Interviewer: The target is a cyclophilin TM1367-like domain-containing protein from a Candidatus Woesearchaeota archaeon, with this sequence: MNVKIKDKEFSCNLLDDEVAKSIPLPIKGNLSRWGDEVYVLVDFDIKMKDDGKIFEVGDMIYWKSNKTGNRGIAIFFGNTPNSDKPKANDACACRLIGKLEGKNWDISDVKKGDCMELF

The starting design is an 89-residue minibinder: MKVKKLKLVDIEFIGNSVQVTVEDQNGKEYIAVLFIDEEDPDGQSMVIYDENWTLLAKVDKIEPFDIEPEKFDVEKFIKLVLETLKEIQ

The two are predicted to dock like this:
């Protein structure tokens, strides 16, 4: 899977996972940023078991908010607010779906409203 | 440059947290995130970042805010952000 964030491209290895295989592509939207987490909202609902809140740098997740009903695809490039590790918001159920290739990605210039594409 | 005034740019209610983007008198933006501890709702904390998400400050055990969108006192929160930024300059 290809990921484009602003003017940068990344490669993501999807897991052999029922949720990962169910992600409809392409996805395009305006991103949000939460510390070093970058995410795009989606409108599809996939039933899943929750994998918890703690992830690793380079992880890609599908998440659903228990409070808002919002759903999204997120990538962790580093730590999230008030955490020493990539941690999803406590109001979300989360499923690990993929892992970025490479390391030491730089998103310092990425801001809310920038384009995010999965294809 | 030293921060003297802040104005609200954006506010988002994200689960058990509130993200507030503010702008100083020179056009520099800051992102302040209010967190509530689900086990201790009186144990709130605030983290302030610059516009590039570089950590500037963390303040624990702040006076509690109501995070319901209709009840959140954004002006009081921005004053706390401003006071914190002045202390670290």

Where do they meet?

Designer: The target offers strand residues, including S32, R33, W34 and Y39, and loops bearing K67, P81, N82, N89, D90 and K112. The binder faces them with its own strands and loops. All structures and outcomes here are model predictions, untested by experiment.

Interviewer: The first candidate is I67->D, at a binder loop residue with no steady target contact. What happens?

Designer: It is predicted to bind more tightly and becomes the running best. The aspartate forms a salt bridge with the target's K67, so an idle position probably now supplies a useful countercharge. The binder's Q19, Y49 and W53 also gain contacts.

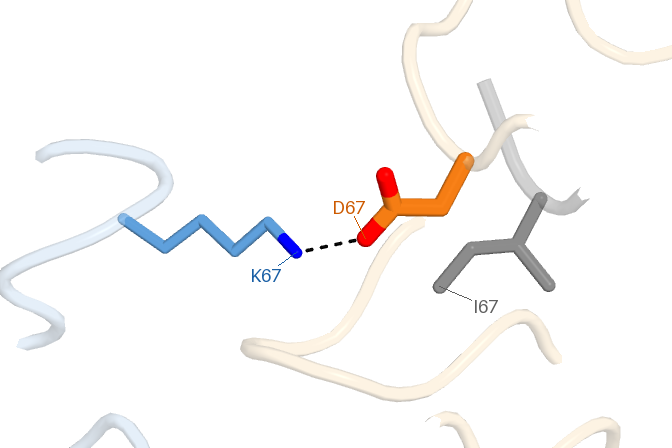
I67->D beside the target's K67, with the old side chain gray, the new one orange and target residues blue. These views use one predicted model apiece and draw its polar contacts as dashes; the text counts only contacts that most of the models share.

Interviewer: What about K58->L, in the binder's fifth strand? The lysine hydrogen-bonds to the target's N82.

Designer: Predicted binding is weaker. Leucine only grazes N82 and cannot hydrogen-bond through its side chain, which likely explains the loss.

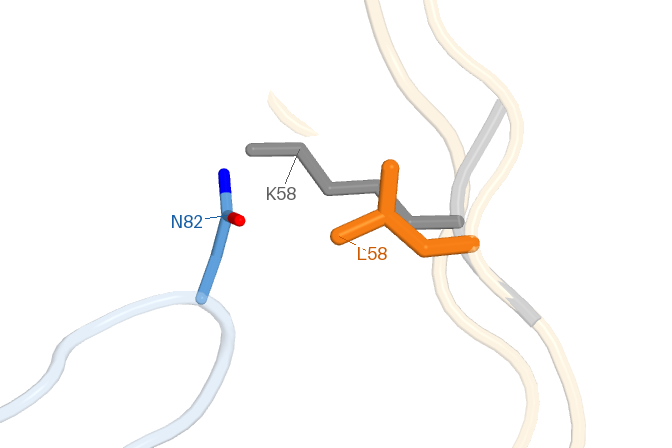
K58->L beside the target's N82.

Interviewer: In the running best, the binder's loop residue E38 forms a salt bridge with the target's K67. How does E38->H fare?

Designer: It ranks about the same and is not kept. Histidine hydrogen-bonds to K67, perhaps an adequate substitute for the charge pair.

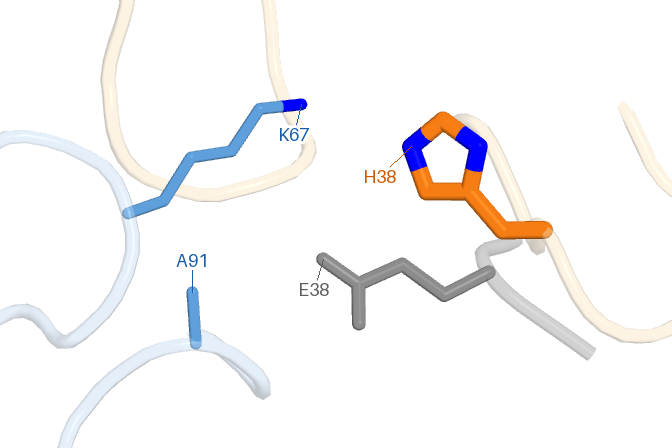
E38->H with the target's K67 and A91.

Interviewer: E12, in the binder's first strand, hydrogen-bonds to the target's S32 and Y39 and forms a salt bridge with K112. And E12->V?

Designer: Predicted affinity is essentially unchanged, so E12 stays. Valine merely brushes K112, and the binder's Q19 loses its hydrogen bond. New packing by the binder's I14, S17 and Q19 may compensate.

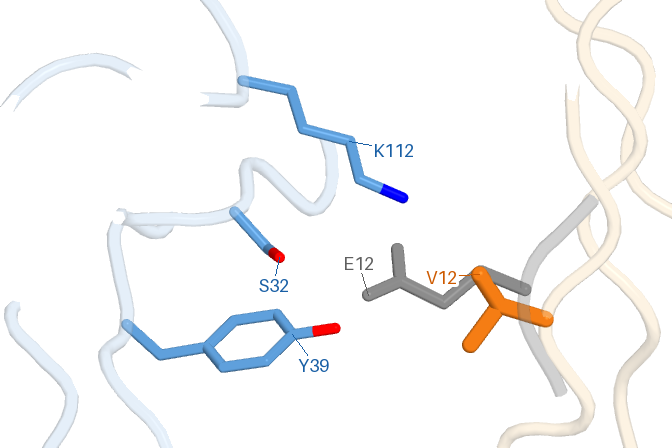
E12->V with the target's S32, Y39 and K112.

Interviewer: Suppose that glutamate is shortened instead, with E12->D?

Designer: The candidate ranks level with the running best and is set aside. Aspartate keeps the salt bridge to the target's K112 but not the bonds to S32 and Y39, suggesting those are dispensable.

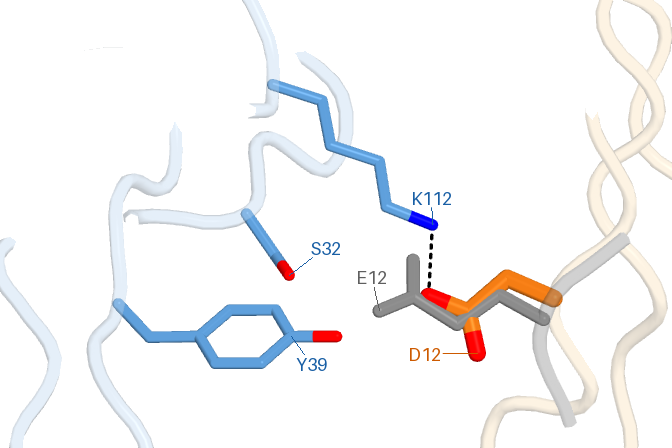
E12->D with the target's S32, Y39 and K112.

Interviewer: F35, in the binder's third strand, rests against the target's W34, P81 and N82. What does F35->L do?

Designer: It is predicted to boost binding, and it joins I67->D in the running best. Leucine still touches P81 and N82, while the binder's S17 gains a hydrogen bond to the target's W34. Removing the ring may let W34 settle against that serine. The gain comes despite lost contacts from the binder's Y49 and W53, and its D37 approaching the target's like-charged D90.

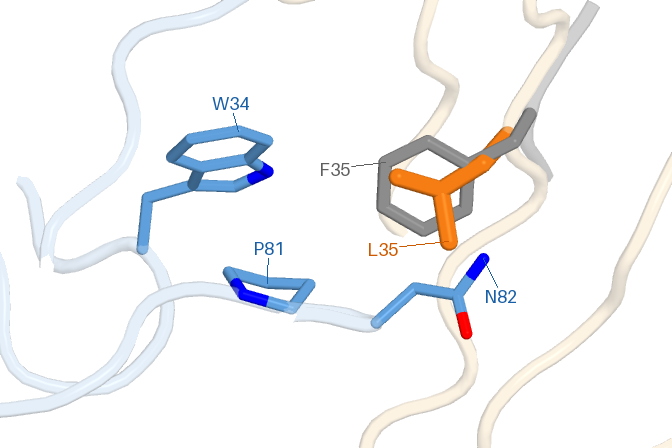
F35->L with the target's W34, P81 and N82.

Interviewer: The binder's Y49, in the fourth strand, lies against the target's P81. What comes of Y49->M?

Designer: It ranks far lower, and the model cannot place the binder reliably. Aromatic rings stack well on proline, and flexible methionine probably cannot supply that flat surface.

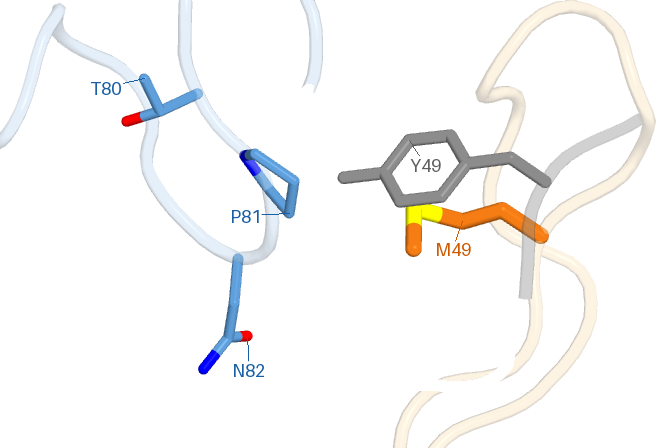
Y49->M with the target's T80, P81 and N82.

Interviewer: Back to the binder's E12, with its bonds to the target's S32, Y39 and K112. How about E12->Q?

Designer: Predicted affinity is lower. Glutamine hydrogen-bonds to the same residues, but the salt bridge goes, as does the bond from the binder's S17 to the target's W34. Lost charge alone is a poor explanation, since valine is tolerated. The S17 bond may matter, though the cause is unclear.

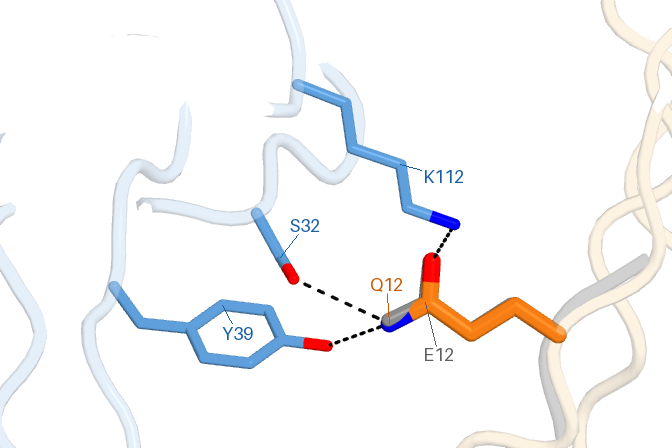
E12->Q with the target's S32, Y39 and K112.

Interviewer: W53, in a binder loop, covers the target's R33, W34 and G35. What follows from W53->D?

Designer: Predicted binding is far weaker, with no trustworthy arrangement of the complex. A small, charged side chain presumably cannot replace the broad ring lying over that stretch.

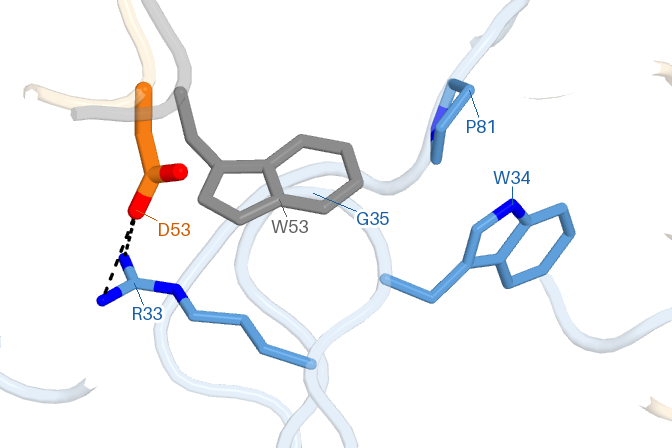
W53->D with the target's R33, W34, G35 and P81.

Interviewer: And Q44->N, at a binder loop position that makes no lasting target contact?

Designer: It ranks higher and is carried forward in the running best. Asparagine has no steady contact either. The binder's N16 switches its hydrogen bond from the target's K67 to N89, and the binder's D37 is no longer close to the target's D90. Relieving that repulsion could help, but any such effect is indirect.

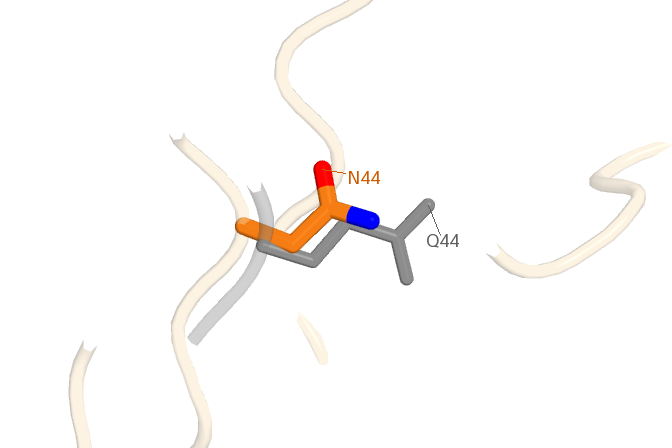
Q44->N, with no target residue near enough to be drawn.

Interviewer: Q19, in the binder's second strand, hydrogen-bonds to the backbone of the target's R33. What does Q19->H give?

Designer: The candidate is predicted to bind far more weakly, and its position on the target is uncertain. Histidine can hydrogen-bond, but its ring may lack the reach or angle of glutamine's amide.

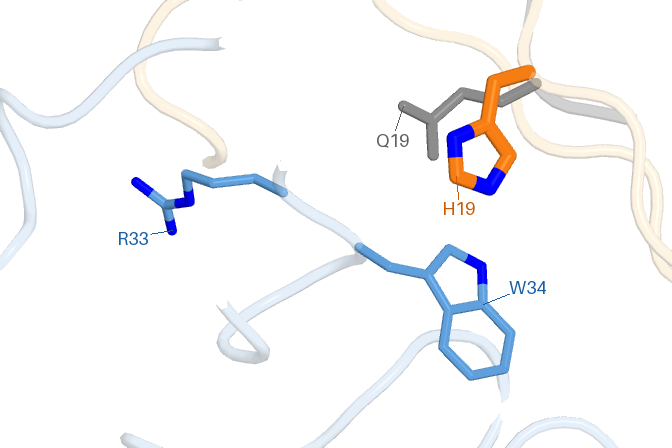
Q19->H with the target's R33 and W34.

Interviewer: And replacing the same glutamine through Q19->F?

Designer: That also ranks far lower, with no dependable binding geometry. Phenylalanine's side chain cannot make the bond. Since the E12->V candidate loses that bond without penalty, ring bulk may be part of the trouble in both Q19 mutations.

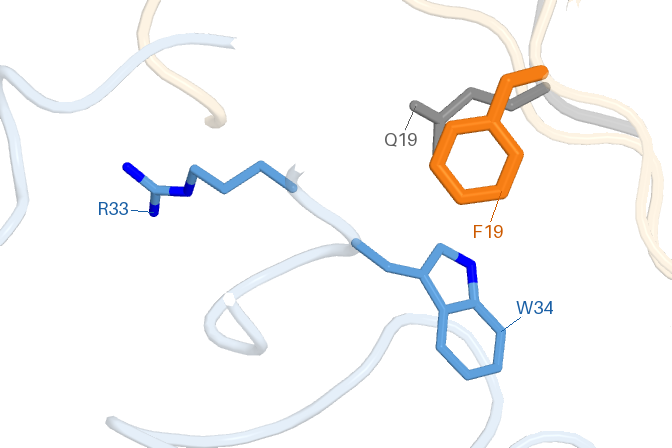
Q19->F with the target's R33 and W34.

Interviewer: V74, in the binder's helix, has no consistent contact with the target. What about V74->A?

Designer: Predicted binding hardly moves, and valine stays. Alanine makes no steady contact either, so the interface probably doesn't feel the change.

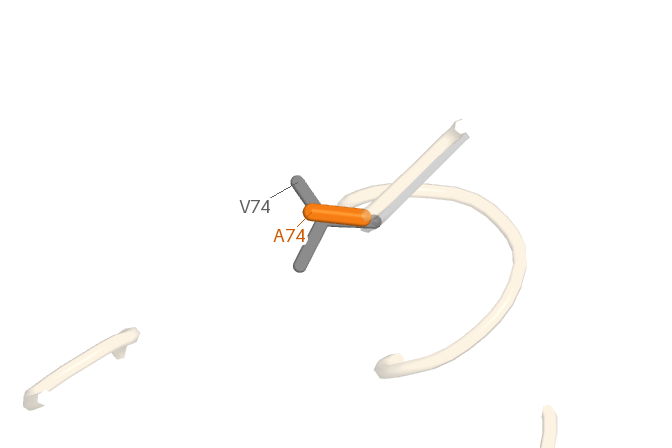
V74->A, with no target residue close enough to show.

Interviewer: The binder's S17, in the second strand, hydrogen-bonds to the target's W34. How does S17->D do?

Designer: It is predicted to diminish binding. Aspartate bonds to the target's N89 instead, while the binder's N16 loses its hydrogen bond there and its K58 stops packing against the target's N82. The new bond seems to displace more useful ones.

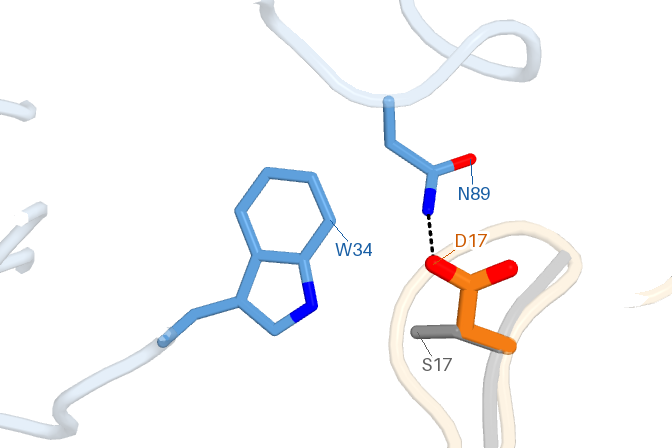
S17->D with the target's W34 and N89.

Interviewer: The binder's loop residue G15 lightly touches the target's S65, K67, T68, N89 and A91. What happens with G15->N?

Designer: It ranks lower. Asparagine hydrogen-bonds to the target's S65 and T68 and presses against N89 and C92, so the contacts don't explain the drop. Glycine may permit a backbone shape or close fit that a side chain strains.

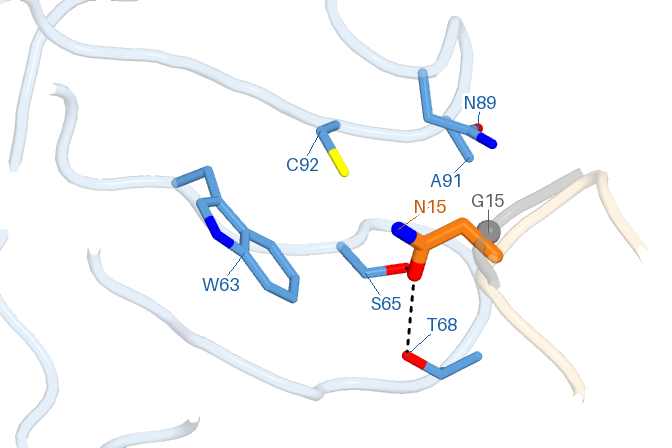
G15->N with the target's W63, S65, T68, N89, A91 and C92.

Interviewer: V33, in the binder's third strand, sits against the target's P81. And V33->M?

Designer: Predicted affinity is much lower. Methionine keeps P81 and reaches the target's W34, but the binder loses the hydrogen bonds from N16 to N89 and from S17 to W34, along with V47's packing on N82. The longer side chain likely crowds the interface.

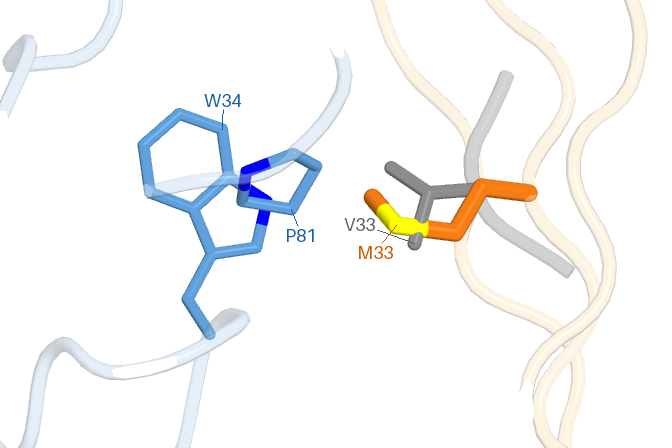
V33->M with the target's W34 and P81.

Interviewer: The binder's L35 now rests on the target's P81. What does L35->V do?

Designer: It is predicted to bind more weakly. Valine touches the target's P81 and N82, but the binder's S17 loses its bond to W34 and its K58 no longer packs against N82. The S17 bond is absent with phenylalanine here too, so leucine's intermediate size may suit it best.

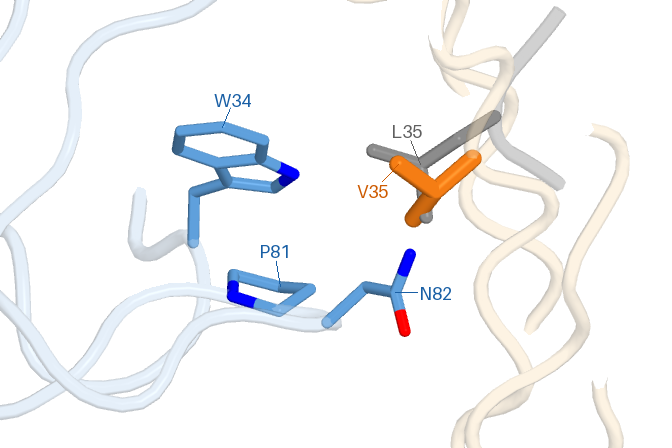
L35->V with the target's W34, P81 and N82.

Interviewer: Which design comes out best overall?

Designer: The one carrying I67->D, F35->L and Q44->N. It ranks far higher than the start, and its interface is predicted with confidence. Its sequence is: MKVKKLKLVDIEFIGNSVQVTVEDQNGKEYIAVLLIDEEDPDGNSMVIYDENWTLLAKVDKIEPFDDEPEKFDVEKFIKLVLETLKEIQ

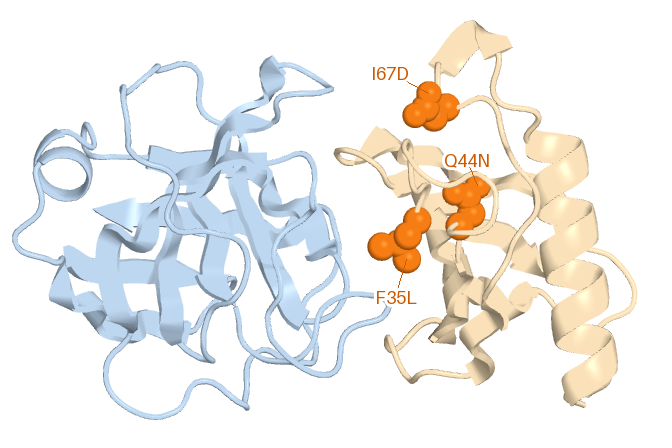
The final complex, with the target pale blue, the binder pale orange and side chains that differ from the start as orange spheres.

Interviewer: So what does this target want from a binder?

Designer: The predictions favor closely fitted packing around the target's R33, W34 and P81. On the binder, that means aromatic Y49 and W53, compact V33 and medium-sized L35. Around these, they favor the binder's Q19 bonding to the target's R33 backbone, S17 to W34 and K58 to N82, with an acidic residue at binder position 67 facing the target's K67. The binder's G15 is best left as glycine, and asparagine is preferred at 44, apparently indirectly.

Binder positions 12, 38 and 74 tolerate some change, though glutamine at 12 is disfavored. The predictions argue against rings at 19, extra length at 33, aspartate at 17, leucine at 58 and giving up either of the aromatics at 49 and 53. An added contact is no sure gain, especially when it displaces its neighbors' bonds.